# Substitutions in a minibinder against a DUF5104 protein

The target is a DUF5104 domain-containing protein from Eubacteriales.

Target sequence: MKLKKLLTILTSGVIILCCSCSEKSKKQEKDMSFAESPEIMVCRVIDAIASDDEAAYNNCCSGIENSYNQSFDDIYEKYAMQCREFGIDYKTKRSAEDFNLYIYNDKRDTEGFVSFVAYLEDSELVKFHIKTQYDINKKGYCIEEIIPRNAGEAAAQQSYIKENYSSVDIDNIDYK

Starting binder: MPSGIKNPRERRIALKPYQQRLYPFFKAGQYEEAEAAARRMLPDLSEEDMKDFLVDARQDYLFGR

Every structure and effect described here comes from computer prediction, and none is measured.

## Helix 3 and the C-terminal tail

With Arg65 to Val introduced, the binder's predicted affinity holds steady. Arg65, the last residue of the tail, only grazes target Ile147, and valine is just as loosely associated with target Asn150. Neither side chain seems to contribute much. The starting design remains the reference, the best design so far, against which each variant is compared.

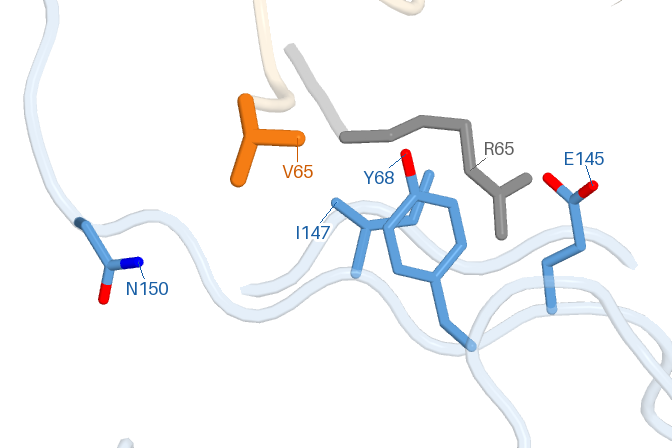
Arg65 to Val near target Ile147 and Asn150, with the old side chain gray, the new one orange and target residues blue. These views use one predicted model apiece and draw its polar contacts as dashes; the text follows the consensus of the predictions, so the two can differ.

For the variant combining Lys51 to Arg, Asp56 to Leu and Phe63 to Tyr, all in helix 3, predicted affinity falls sharply. No reliable complex emerges, so the new contacts are unknown. In the reference, Lys51 is peripheral, Asp56 forms a salt bridge with target Lys131, and Phe63 rests against target Val117, His129, Gln157, Tyr160 and Ile161. Losing the bridge or adding a hydroxyl to that ring could each be costly.

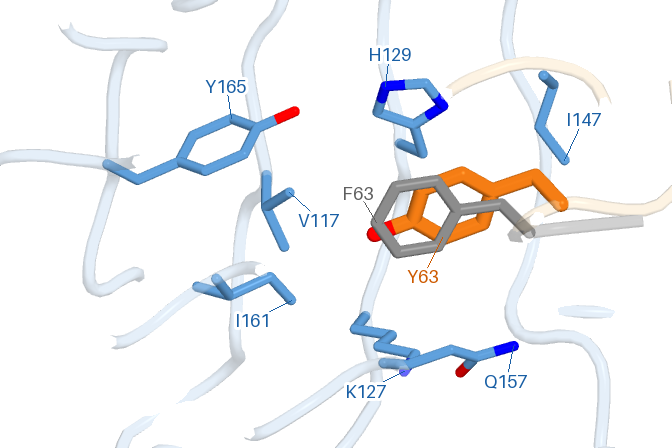
Phe63 to Tyr, overlaid on the reference pose, near target Val117, His129 and Ile161.

Together, Asp52 to Val, Gln59 to Thr and Phe63 to Asn are predicted to reduce affinity greatly. Again the binder cannot be placed with confidence. The variant gives up Asp52, which pairs with target Lys107, Gln59, which hydrogen-bonds to target Ser115 and Tyr165, and the nonpolar ring at 63. Their shares of the loss cannot be separated, and the reference stands.

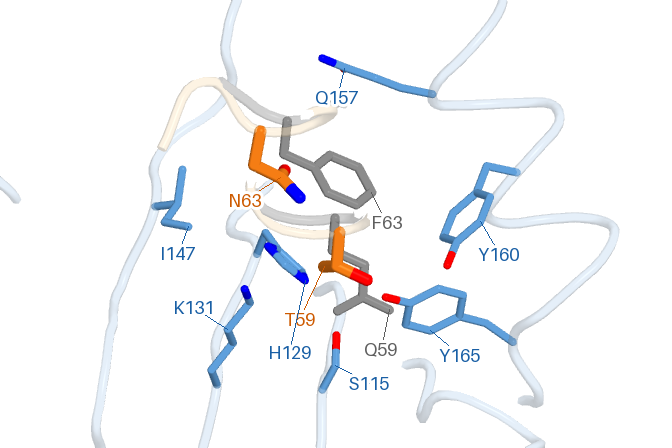
Phe63 to Asn and Gln59 to Thr, overlaid on the reference pose, near target Ser115, His129, Tyr160 and Tyr165.

Arg65 to Gly brings a predicted gain in affinity. A faint contact with target Ile147 gives way to one with target Arg149, while in helix 1, Arg9 now packs against target Glu144 and Ile13 against target Asn66. A few other contacts lapse. Since valine made no difference, the benefit may come from glycine's flexibility or small size more than from removing the charge. This variant becomes the reference.

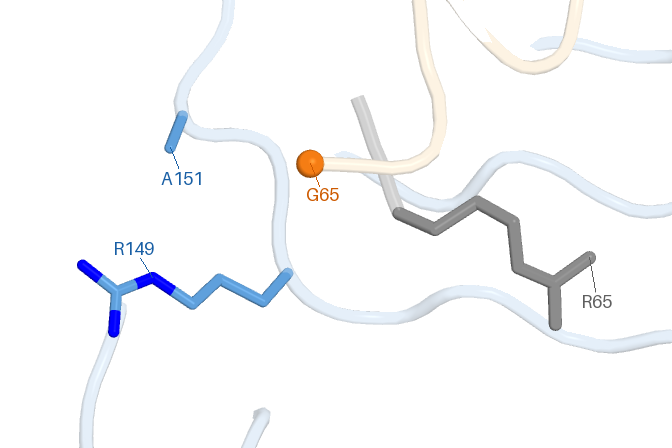
Arg65 to Gly near target Arg149 and Ala151, with the earlier binder overlaid on the new pose.

## Helix 1 and the region around Phe63

With Lys16 to Arg in helix 1, computed affinity is essentially unchanged. Both residues form a salt bridge with target Glu145 and lie near the like charge of target Lys131, although arginine loses the packing against target Tyr68. Either cation appears to serve, and the reference keeps Lys16.

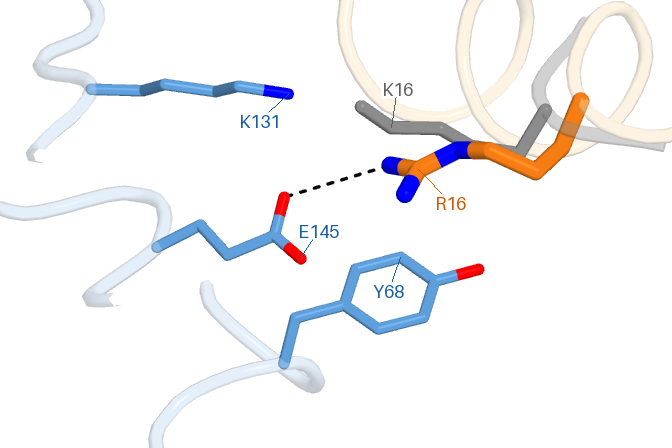
Lys16 to Arg beside target Tyr68, Lys131 and Glu145.

For the Phe63 to Tyr variant, predicted affinity drops far below the reference. The ring still meets target Val117, His129, Tyr160 and Ile161, and the residue gains a backbone hydrogen bond with target Arg149, but its packing against target Gln157 and Tyr165 is gone. A hydroxyl probably fits poorly in this largely nonpolar pocket. This substitution alone could account for the loss in the earlier triple variant that contained it.

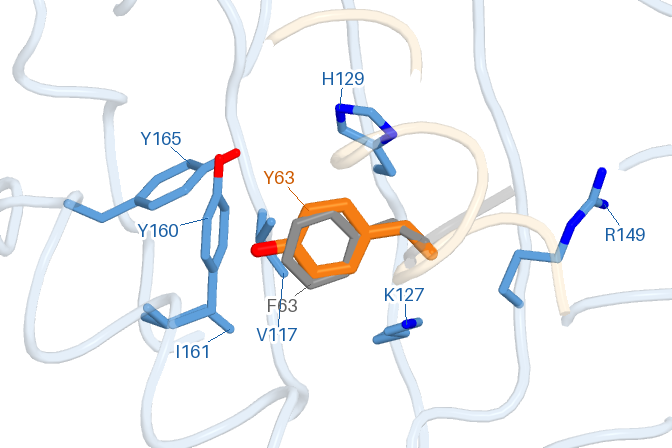
Phe63 to Tyr among target Val117, His129, Arg149, Tyr160, Ile161 and Tyr165.

Gly64 to Glu is predicted to lower affinity. Glycine lightly brushes target His129, Ile147 and Arg149, whereas glutamate packs against Ile147. Contacts elsewhere come and go, and among the losses is that between binder Phe63 and target Tyr165. A side chain here may disturb how the neighboring ring sits, so Gly64 stays.

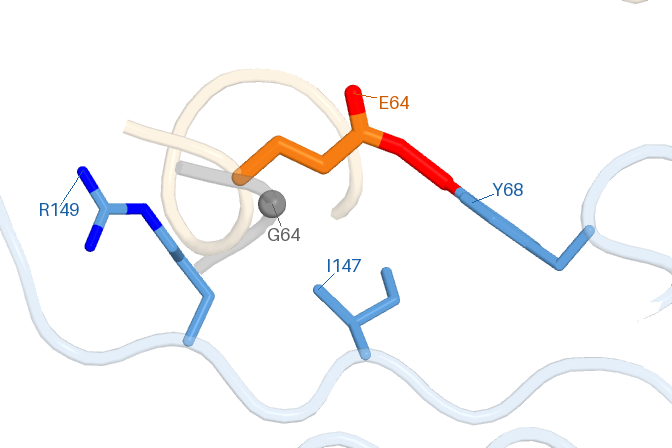
Gly64 to Glu near target Tyr68, Ile147 and Arg149.

## Helix 3 and the target's loop around Asp109

Glu48 to Arg gives a gain in predicted affinity. Glutamate lies at the edge of target Arg108, while arginine reaches loosely toward target Thr110 and Glu111. Binder Gly64 also gains a backbone hydrogen bond with target His129. The direct contacts are slight, but a positive charge plausibly suits a loop bearing both Asp109 and Glu111. Arg48 is carried forward.

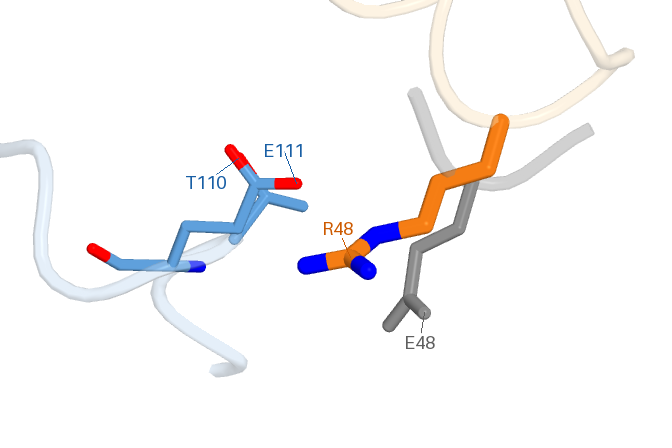
Glu48 to Arg beside target Thr110 and Glu111.

With Arg48 to Asp introduced, predicted affinity falls. The short acidic side chain finds no lasting partner, and the hydrogen bond between binder Gly64 and target His129 disappears. Binder Asp56 regains its bridge to target Lys131, but binder Asp52 now lies close to target Asp109. The result fits a loop that disfavors added negative charge, and Arg48 stays.

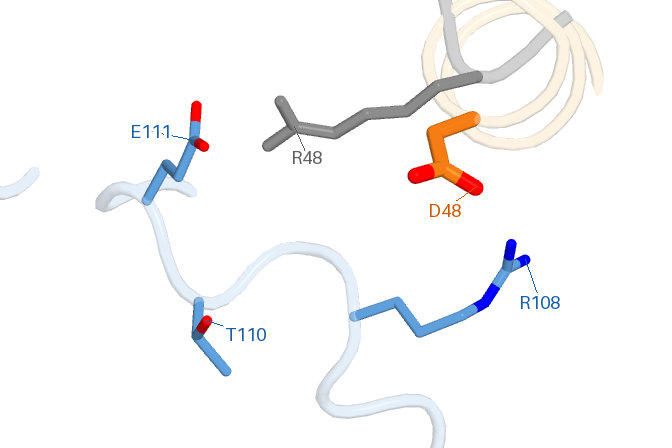
Arg48 to Asp near target Arg108, Thr110 and Glu111.

For the variant with Ser3 to Gly, Asp52 to Asn and Asp56 to Tyr, computed affinity rises. Position 3 makes no persistent contact in either form. Asp52 sits near the like charge of target Asp106, whereas neutral Asn52 hydrogen-bonds to target Arg108 and the backbone of Asp109. Tyr56 packs against target Phe113, which Asp56 only skims in the reference.

Binder Arg48 also gains a salt bridge with target Asp109, while binder Gln59 loses its hydrogen bonds to target Ser115 and Tyr165. Less repulsion and better aromatic packing are both plausible causes, though no substitution is isolated. All three enter the reference.

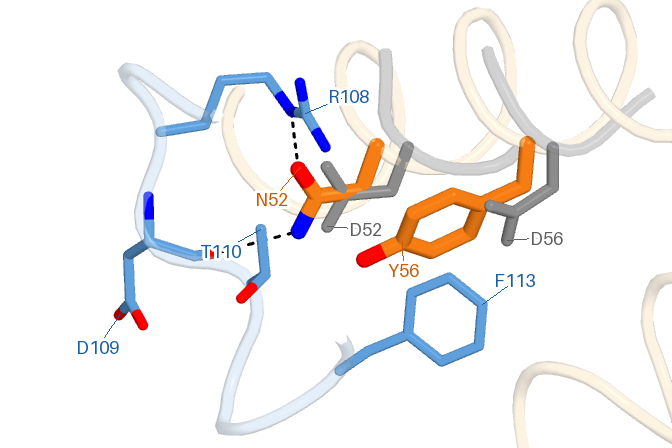
Asp52 to Asn and Asp56 to Tyr against target Arg108, Asp109, Thr110 and Phe113.

Arg48 to Asp, applied to this reference, is predicted to weaken binding. Arginine now bridges to both target Asp109 and Glu111, and aspartate holds neither. Binder Asn52 also loses its bond to the target's Asp109 backbone, and binder Val55 leaves target Arg108. Arg48 is retained, as it seems to help secure this stretch of helix against the loop.

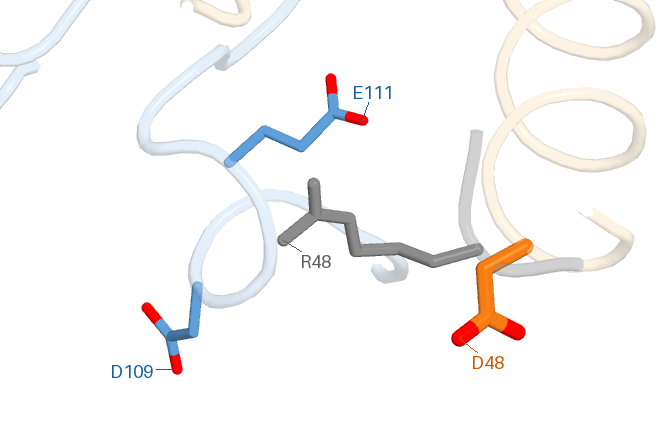
Arg48 to Asp facing target Asp109 and Glu111.

Val55 to Trp leads to a large predicted loss of affinity. Valine packs against target Tyr104 and Arg108. Tryptophan keeps both, hydrogen-bonds to Tyr104 and reaches target Phe113. Farther along, however, binder Arg58 parts from target Tyr160 and binder Gly64 loses its bond to target His129. The bulky ring may keep the helix from seating properly, despite the added local contacts. The reference keeps valine.

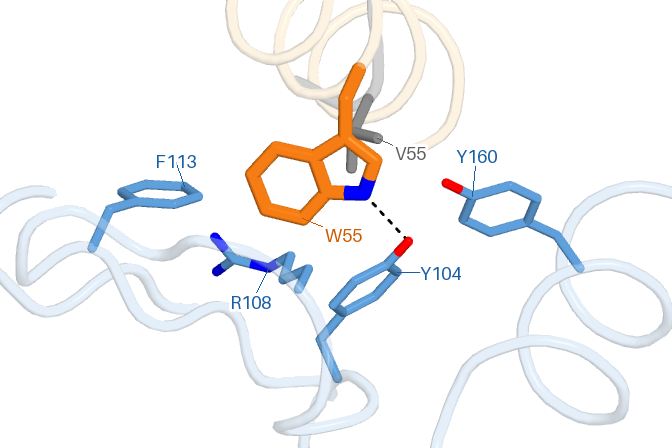
Val55 to Trp among target Tyr104, Arg108, Phe113 and Tyr160.

## Across helices 1 and 3

With Ile13 to Arg, Arg48 to Asp and Gln59 to Glu combined, predicted affinity falls steeply. The binder shifts position. Arg13 trades packing on target Tyr68 for salt bridges with target Glu65 and Glu144, and Glu59 hydrogen-bonds to target Ser115, His129, Tyr160 and Tyr165, where glutamine makes only light contact. Meanwhile, both bridges from position 48 vanish, as do binder Arg12's bonds to target Gln133 and Glu144. Asp48 is unfavorable on its own, so the other two cannot be judged individually. None is kept.

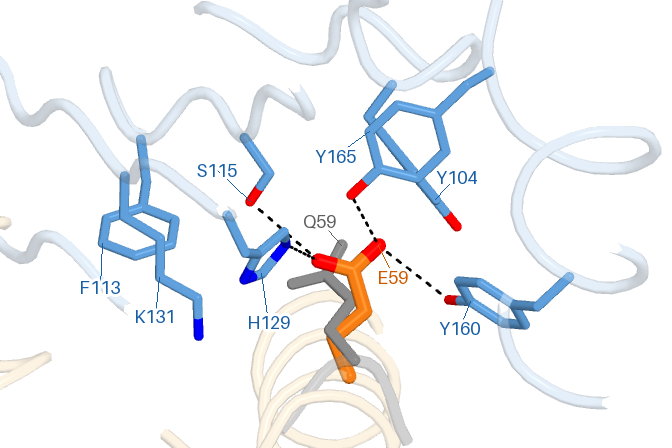
Gln59 to Glu near target Ser115, His129, Tyr160 and Tyr165.

For the variant with Arg11 to Asp, Asp49 to Glu and Tyr56 to Val, expected affinity is much lower than for the reference. Asp11 forfeits arginine's salt bridge with target Glu111, Glu49 moves clear of that same acidic residue, and Val56 still touches target Phe113. Binder residues 48, 52 and 55 each lose a contact with the target loop. The charge reversal and the smaller side chain at 56 are both possible causes, and the variant is set aside.

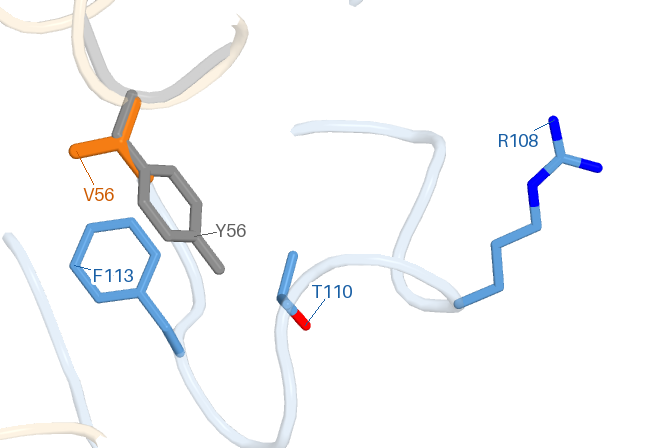
Tyr56 to Val near target Arg108, Thr110 and Phe113.

Arg9 to Gln is predicted to preserve affinity. Arginine packs against target Ile64, Asn66 and Glu144 and hydrogen-bonds to the Asn66 backbone, while glutamine retains only the Glu144 contact. The lost interactions evidently add little in the model. With no clear gain, Arg9 remains.

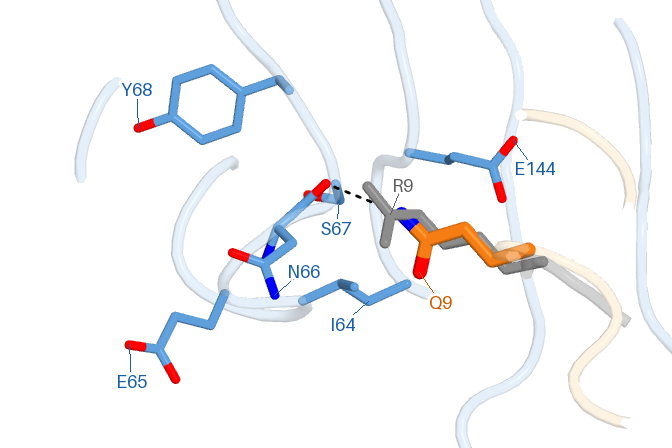
Arg9 to Gln near target Ile64, Asn66 and Glu144.

Combining Asp49 to Glu, Leu62 to Phe and Gly65 to Ala yields a predicted loss of affinity. Glu49 only grazes target Glu111, Phe62 reproduces leucine's contacts with target Ala156, Gln157 and Tyr160, and Ala65 stays loosely near target Ile147. Binder Gly64 loses its bond to target His129, perhaps because the tail is stiffer or more crowded, but the contacts do not single out a cause. The reference is unchanged.

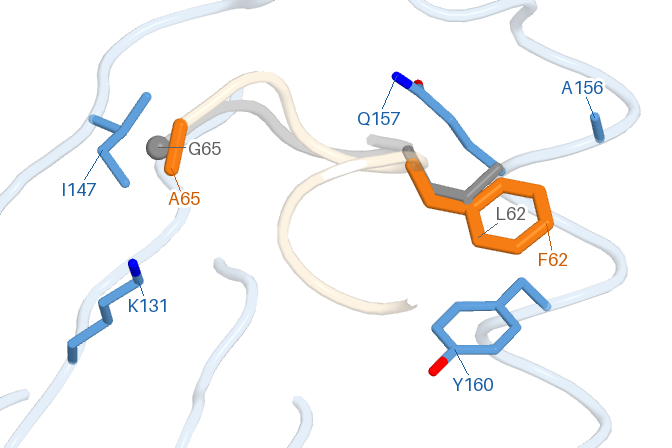
Leu62 to Phe and Gly65 to Ala near target Ile147, Ala156, Gln157 and Tyr160.

## What the target favors

The best design carries Ser3 to Gly, Glu48 to Arg, Asp52 to Asn, Asp56 to Tyr and Arg65 to Gly. Its interface is modelled with confidence, and its predicted affinity is far above that of the starting binder.

Final binder: MPGGIKNPRERRIALKPYQQRLYPFFKAGQYEEAEAAARRMLPDLSERDMKNFLVYARQDYLFGG

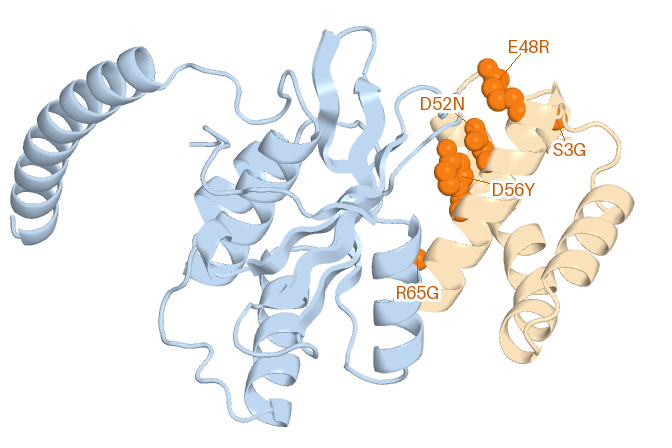
The final complex, with the target pale blue, the binder pale orange and side chains that differ from the start shown as orange spheres.

The predictions favor an interface carried largely by helix 3. At one end, binder Phe63 fills the pocket around target Val117, His129, Tyr160 and Ile161, with Leu62 packed alongside and glycines at 64 and 65. At the other, a long cation at 48 meets target Asp109 and Glu111. Between them, the model prefers compact Val55, with neutral, polar Asn52 and aromatic Tyr56 supported only as part of a joint change.

In helix 1, Arg11 and Arg12 pair with target Glu111 and Glu144, though neither is tested alone. Position 9 tolerates glutamine, and position 16 accepts lysine or arginine.

The predictions argue against an acid at 48 or 64, a hydroxyl on the ring at 63, and tryptophan at 55. They favor keeping the whole helix seated over adding contacts at any one residue.